Side-chain changes in a nanobody against a lipoprotein

The target is a lipoprotein, or possibly one domain of it: MKAPAFGIAVLISLAALAGCQSSSKPGPGGLAFSSSKAALPTMERVALAANSCWFKSGDSSFKPYRLAPELNSYSGRPRILVVPGNNPGGRPLLVVHAEGNPAKVEAFGPLMGNSLGNRIATDVRRWADGQSDCNAKG

The starting nanobody, numbered sequentially like the target: EVQLVESGGGVVQPGGSLRLSCVASRISISGSLMAWYRQTPGNQRDWLATIASFGETAYADSVKGRFTVSRDNAKNTVYLQMNSLRPEDTALYYCRDGSRGYWGQGTLVTVSS

Backbone model:
């Protein structure tokens, strides 16, 4: 009748290749948590660490972007922005802001929707918690 | 246990509209940043929209102007209003608590003539 033994082997090979290819995980879509300090000192820490670890370090993941701190916000929500490097006045790709005491920290924007967003989330949490190192302990 | 439950999916013709709901239980979303994703078979989940706890929103370019995310904290619910639907919007749609990492189970949207 029909005996396509080779077809079975090909299907197994295709499944294996699909499973091993570059799979990207979705980003967290955003981040929200409480800090132990007030909004301004929290965001000062985050801004300094982001500048050092994402930009001055020469990190290739952040090369297309630029940091724009806005720590003296009228709204009482000091913030940092990550913007396109070729259009710094354009739409922010990441906003990290905080409000209150203890501070409520939020991060959102298109960068939080992709895999870089997972790193941004762990870095921002670590820096808001008072650490300044560029690499998270796992 | 914490659950996010999406509803409102269905079959709609191109150009039509649907409103998705995501109801949370065992947590309050008022302190959370909430997001919508979608997934087609064989592909990764794609981020669509986010609404922060203070109401700020962000959208993926593919849906900006057509989709609107909103929240009703009193009902513990996040919405995705989808207008001007296209066949490429056919997918399983997920709600996510971006603060805590919870996912809903998804609601299917099919756009076909």
């Amino acid at each position: 009748m029909k005996a396509p033994a080779f077809g079975i082997a090909v299907l197994i090979s295709l499944a294996a290749l699909a499973g091993c290819q570059s799979s990207s995980k979705p980003g967290p879509g955003g981040l929200a948590f409480s800090s132990s300090k007030a909004a301004l000192p929290t965001m000062e820490r985050v801004a300094l660490a982001a500048n050092s670890c994402w930009f001055k370090s020469g990190d290739s993941s952040f090369k297309p972007y630029r940091l724009a701190p806005e720590l003296n916000s009228y709204s009482g929500r000091p913030r940092i922005l990550v913007v396109p490097g070729n259009n710094p006045g354009g739409r922010p790709l990441l906003v990290v802001h905080a409000e209150g005491n203890p501070a409520k920290v939020e991060a959102f924007g298109p960068l939080m929707g992709n895999s870089l967003g997972n790193r941004i989330a762990t870095d921002v949490r670590r820096w808001a918690d008072g650490q300044s190192d560029c690499n998270a302990k796992g | 246990e914490v659950q996010l439950v999406e509803s409102g999916g269905g079959v709609v013709q191109p150009g039509g509209s649907l409103r998705l709901s995501c109801v949370a239980s065992r947590i309050s979303i008022s302190g959370s940043l909430m997001a919508w994703y979608r997934q087609t078979p064989g592909n990764q989940r794609d981020w669509l929209a986010t609404i922060a706890s203070f109401g700020e929103t962000a959208y993926a370019d593919s849906v900006k102007g057509r989709f609107t995310v909103s929240r009703d904290n009193a009902k513990n619910t996040v919405y995705l209003q989808m207008n001007s639907l296209r066949p490429e919007d056919t997918a399983l749609y997920y709600c996510r608590d971006g603060s805590r990492g919870y996912w809903g189970q998804g609601t299917l949207v099919t756009v076909s003539s």

Every structure and outcome here reflects a computer prediction of the interface, and none comes from an experiment.

The first mutant is S53→A, in CDR2. The binder's S53 hydrogen-bonds to the target's E106 through both its backbone and its side chain. Predicted binding is essentially unchanged, so the starting design remains the baseline. Alanine keeps the backbone bond and gives up the other, which suggests that the serine hydroxyl adds little.

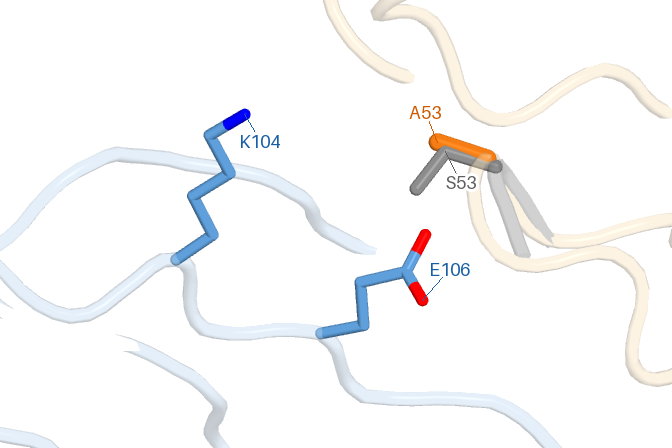
S53→A near the target's K104 and E106, with the old side chain in gray, the new one in orange and target residues in blue. The close-ups each come from a single predicted structure, whose polar contacts are dashed; the text goes by what most predictions agree on, which may be fewer bonds.

In CDR3, the binder's S99 only grazes the target's A32. The mutant S99→N ranks about level with the baseline and is not kept. Asparagine rests more fully against A32, but a little extra contact at this spot seems to be worth little.

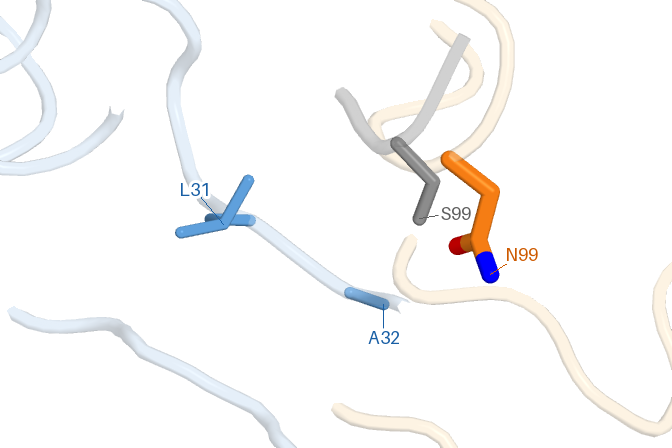
S99→N beside the target's L31 and A32.

T50→D replaces a CDR2 threonine that hydrogen-bonds to the backbone of the target's G29. This change is predicted to impair binding severely and is dropped. No reliable bound arrangement emerges, so the reason has to be inferred from the baseline. Threonine can donate a hydrogen bond, whereas charged aspartate cannot, and its charge would be costly to bury against the target's loop.

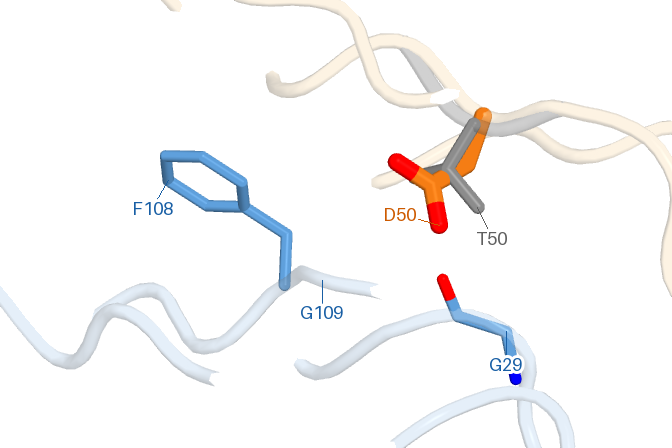
T50→D laid onto the baseline's pose, with the target's G29, F108 and G109.

The binder's L33, in CDR1, lies against the target's G30. With L33→N, the nanobody is a far poorer predicted binder, and the baseline stands. The model cannot place the mutant with any certainty. Glycine leaves the target's backbone exposed, and leucine probably covers it better than a shorter, polar amide does.

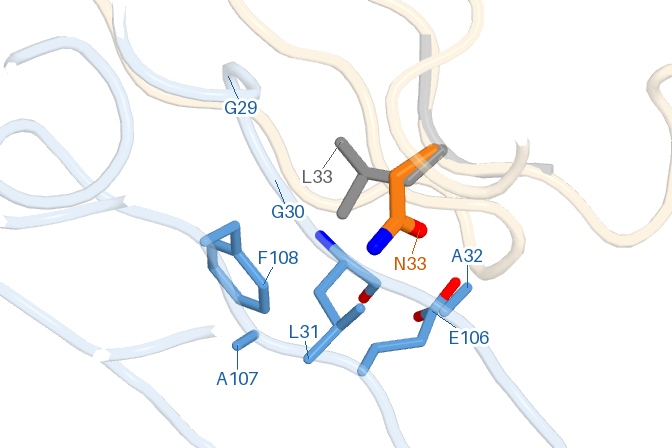
L33→N laid onto the baseline's pose, with the target's G29 to A32 and E106 to F108.

Next door in CDR1, S32→R replaces a serine that just brushes the target's K104. The mutant is predicted to bind more tightly and becomes the baseline. The arginine makes no lasting contact with the target, although the binder's framework residue Q44 now meets the target's P26. These contacts do not clearly explain the gain.

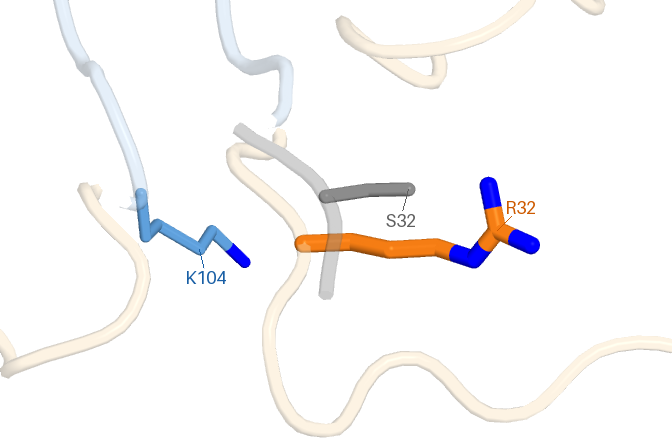
S32→R near the target's K104.

L33→M/Y59→H alters both the leucine over the target's G30 and a CDR2 tyrosine in faint contact with the target's P110. The pair ranks far worse and is discarded. It yields no trustworthy complex to inspect. Methionine is hydrophobic but more flexible than leucine and may fit less well, though the histidine could equally be responsible.

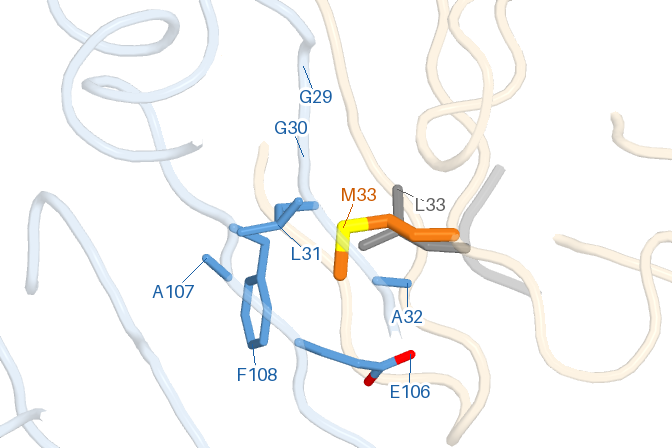
L33→M with the target's G29 to A32 and E106 to F108.

A52, in the binder's CDR2, sets its methyl group against the ring of F108, on a strand of the target. A52→H is predicted to weaken binding greatly, so alanine stays. The mutant's position on the target is uncertain. Most likely the space beside F108 is too tight for a larger, polar ring.

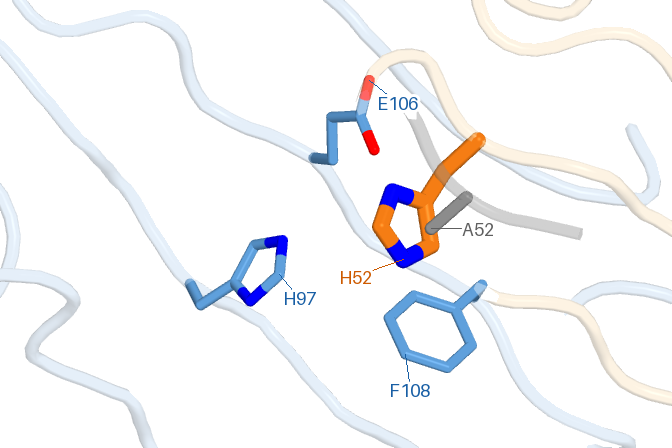
A52→H among the target's H97, E106 and F108.

L33→E/A52→G changes the binder residues touching the target's G30 and F108, respectively. This mutant is predicted to bind far more weakly and is set aside. It has no dependable docking mode. Glutamate would bring a negative charge near the target's E106, and glycine would remove the methyl group from F108, but their effects cannot be separated.

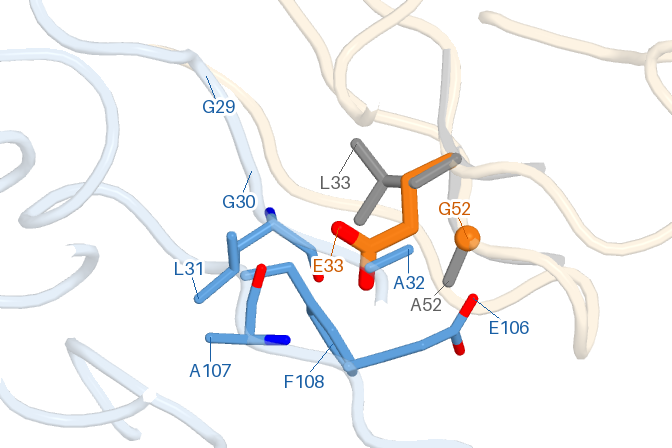
L33→E/A52→G laid onto the baseline's pose, with the target's G29 to A32 and E106 to F108.

T50→L puts a hydrocarbon side chain in place of the binder's threonine, the hydrogen-bond partner of the target's G29 backbone. It ranks far below the baseline and is not adopted. Again the model settles on no convincing complex. Leucine is bulkier and cannot make the bond, so together with the aspartate result this points to a need for a small, neutral hydrogen-bond donor.

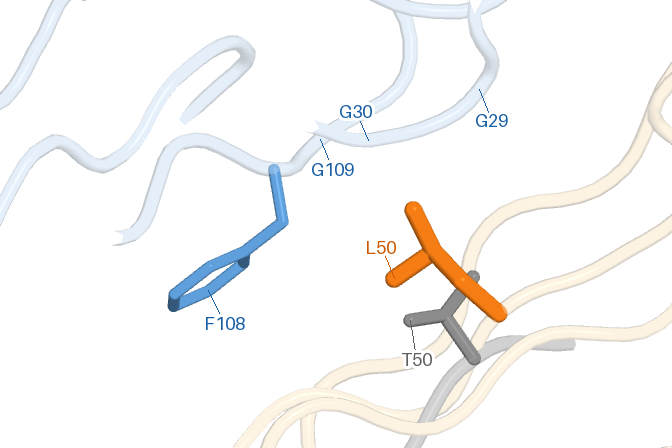
T50→L with the target's G29, G30, F108 and G109.

L33→N is now made on the baseline carrying R32, where the binder's leucine still covers the target's G30. Predicted binding is much poorer, and the change is dropped. As before, no reliable placement is found. The neighboring arginine evidently does not make up for the loss of leucine's nonpolar surface.

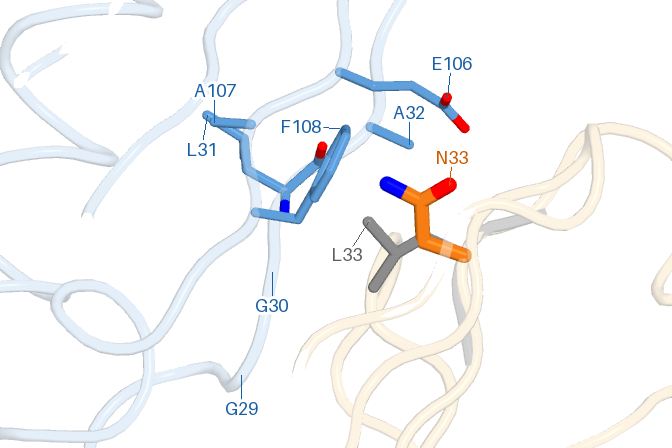
L33→N in the R32 background, laid onto the baseline's pose, with the target's G29 to A32 and E106 to F108.

The binder's G98, in CDR3, makes only glancing contact with the target's G30, L31 and A32. G98→V is predicted to improve binding greatly, and this mutant takes over as the baseline. Valine presses against the target's G30 and L31, and the nanobody shifts its seat. The binder's L33 moves from G30 to the target's E106. In the framework, W47 gains a hydrogen bond to the backbone of the target's G29, while Y37 loses its bonds to the backbone of G27 and G29. Valine probably fills a gap that glycine leaves open, and it may also stiffen CDR3. Since the whole interface adjusts, the benefit need not come from its own contacts alone.

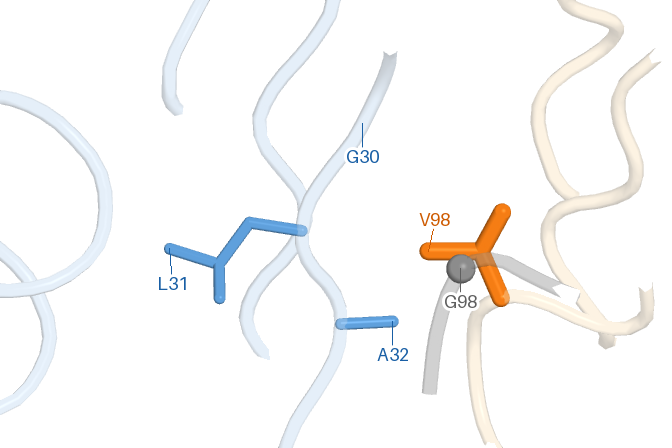
G98→V with the target's G30, L31 and A32.

F54→T replaces a CDR2 phenylalanine that leans on the target's R77 and E99. The result is a better predicted binder, which becomes the new baseline. Threonine stays against R77 but no longer reaches E99, and the binder's E56 gains a salt bridge with the target's R79. A small polar residue may suit this charged patch better than an aromatic ring, and may leave E56 freer to find R79.

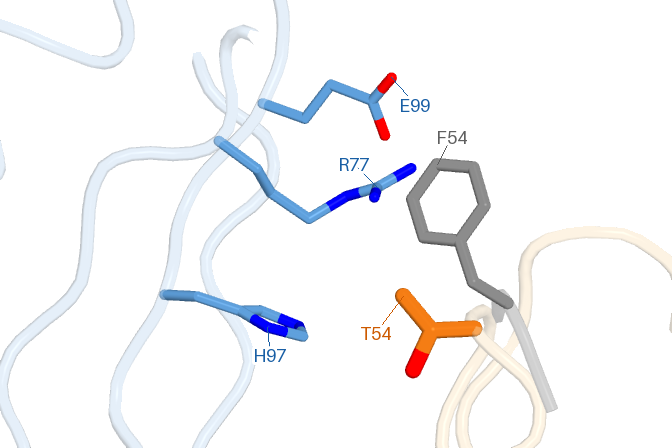
F54→T among the target's R77, H97 and E99.

S99→R lengthens the CDR3 side chain that skims the target's A32. It makes no real difference to the ranking and is not carried forward. Arginine lies along A32 and hydrogen-bonds to the target's S34, while the binder's Y37 gains contact with the target's P28. As with asparagine, added contact brings no clear reward, perhaps because it is offset by the cost of ordering a flexible side chain.

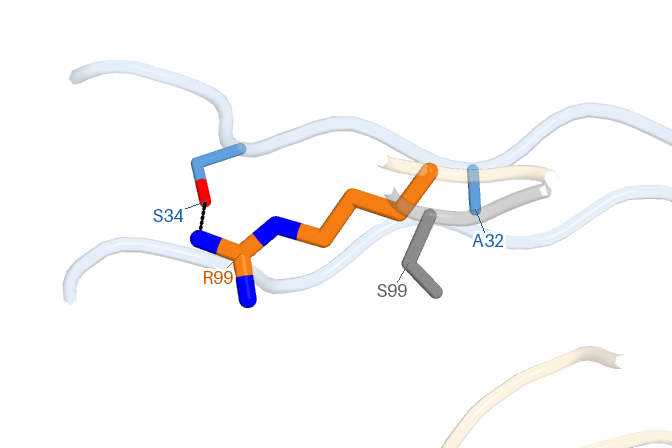
S99→R with the target's A32 and S34.

R32→N/A52→W changes the binder's arginine, now marginally in contact with the target's E106, and the alanine against the target's F108. Together they are predicted to impair binding sharply, and neither is kept. The model offers no credible complex. Crowding by tryptophan would agree with the histidine result at position 52, but the asparagine may contribute too.

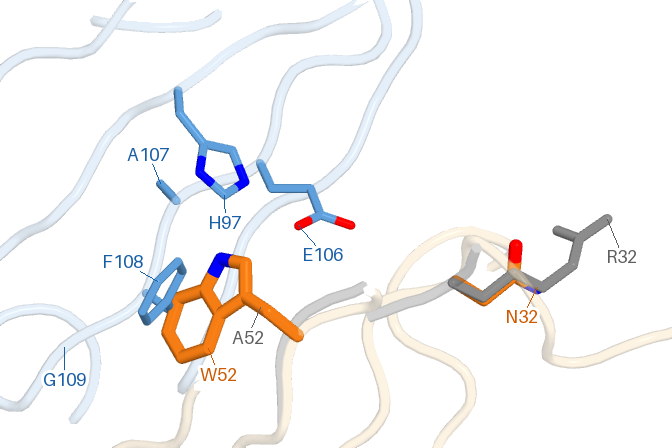
R32→N/A52→W laid onto the baseline's pose, with the target's H97 and E106 to G109.

R32→S/S99→G restores the original CDR1 serine and removes a CDR3 side chain. In the baseline, the binder's R32 and S99 only skim the target's E106 and A32, respectively. This mutant ranks better, and both changes are kept. The new residues touch the same partners just as lightly, so the contacts offer no explanation, and neither change can be credited alone. The result does show that an earlier gain such as R32 can become dispensable once other positions have changed.

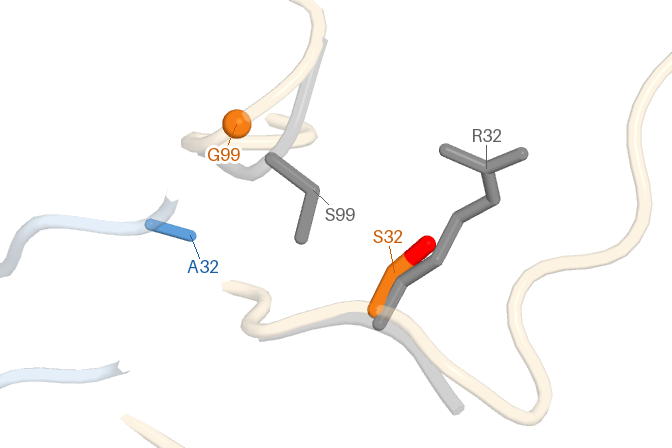
R32→S/S99→G near the target's A32.

The best design overall differs from the start by F54→T/G98→V/S99→G. It is predicted to bind far more tightly than the starting nanobody, with a confidently modelled interface.

Its sequence is: EVQLVESGGGVVQPGGSLRLSCVASRISISGSLMAWYRQTPGNQRDWLATIASTGETAYADSVKGRFTVSRDNAKNTVYLQMNSLRPEDTALYYCRDVGRGYWGQGTLVTVSS

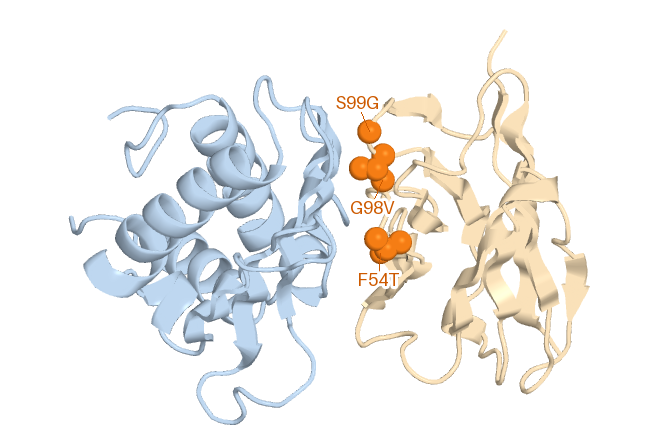
The whole final complex, with the target in pale blue, the binder in pale orange and the side chains that differ from the start as orange spheres.

The predictions favor a binder that fits closely over the target's glycine-rich loop, P26 to G30, and the strand running from K104 to F108. On the loop side, they favor a compact hydrophobic residue at binder position 98, where valine meets the target's G30 and L31. They also favor threonine at 50, which joins the binder's W47 in hydrogen-bonding to the backbone of G29. On the strand side, they favor leucine at 33, against the target's E106 and F108, and a small alanine at 52, against F108. The binder's G31 and S53 add backbone hydrogen bonds to the target's K104 and E106, and the hydroxyl at 53 appears optional.

Near the target's R77 and H97, threonine is preferred to phenylalanine at binder position 54, with the binder's E56 paired to the target's R79. Positions 32 and 99 make little contact in the best design, and small residues suffice there. The predictions argue against aspartate or leucine at 50, a polar replacement for leucine at 33, and bulky rings at 52.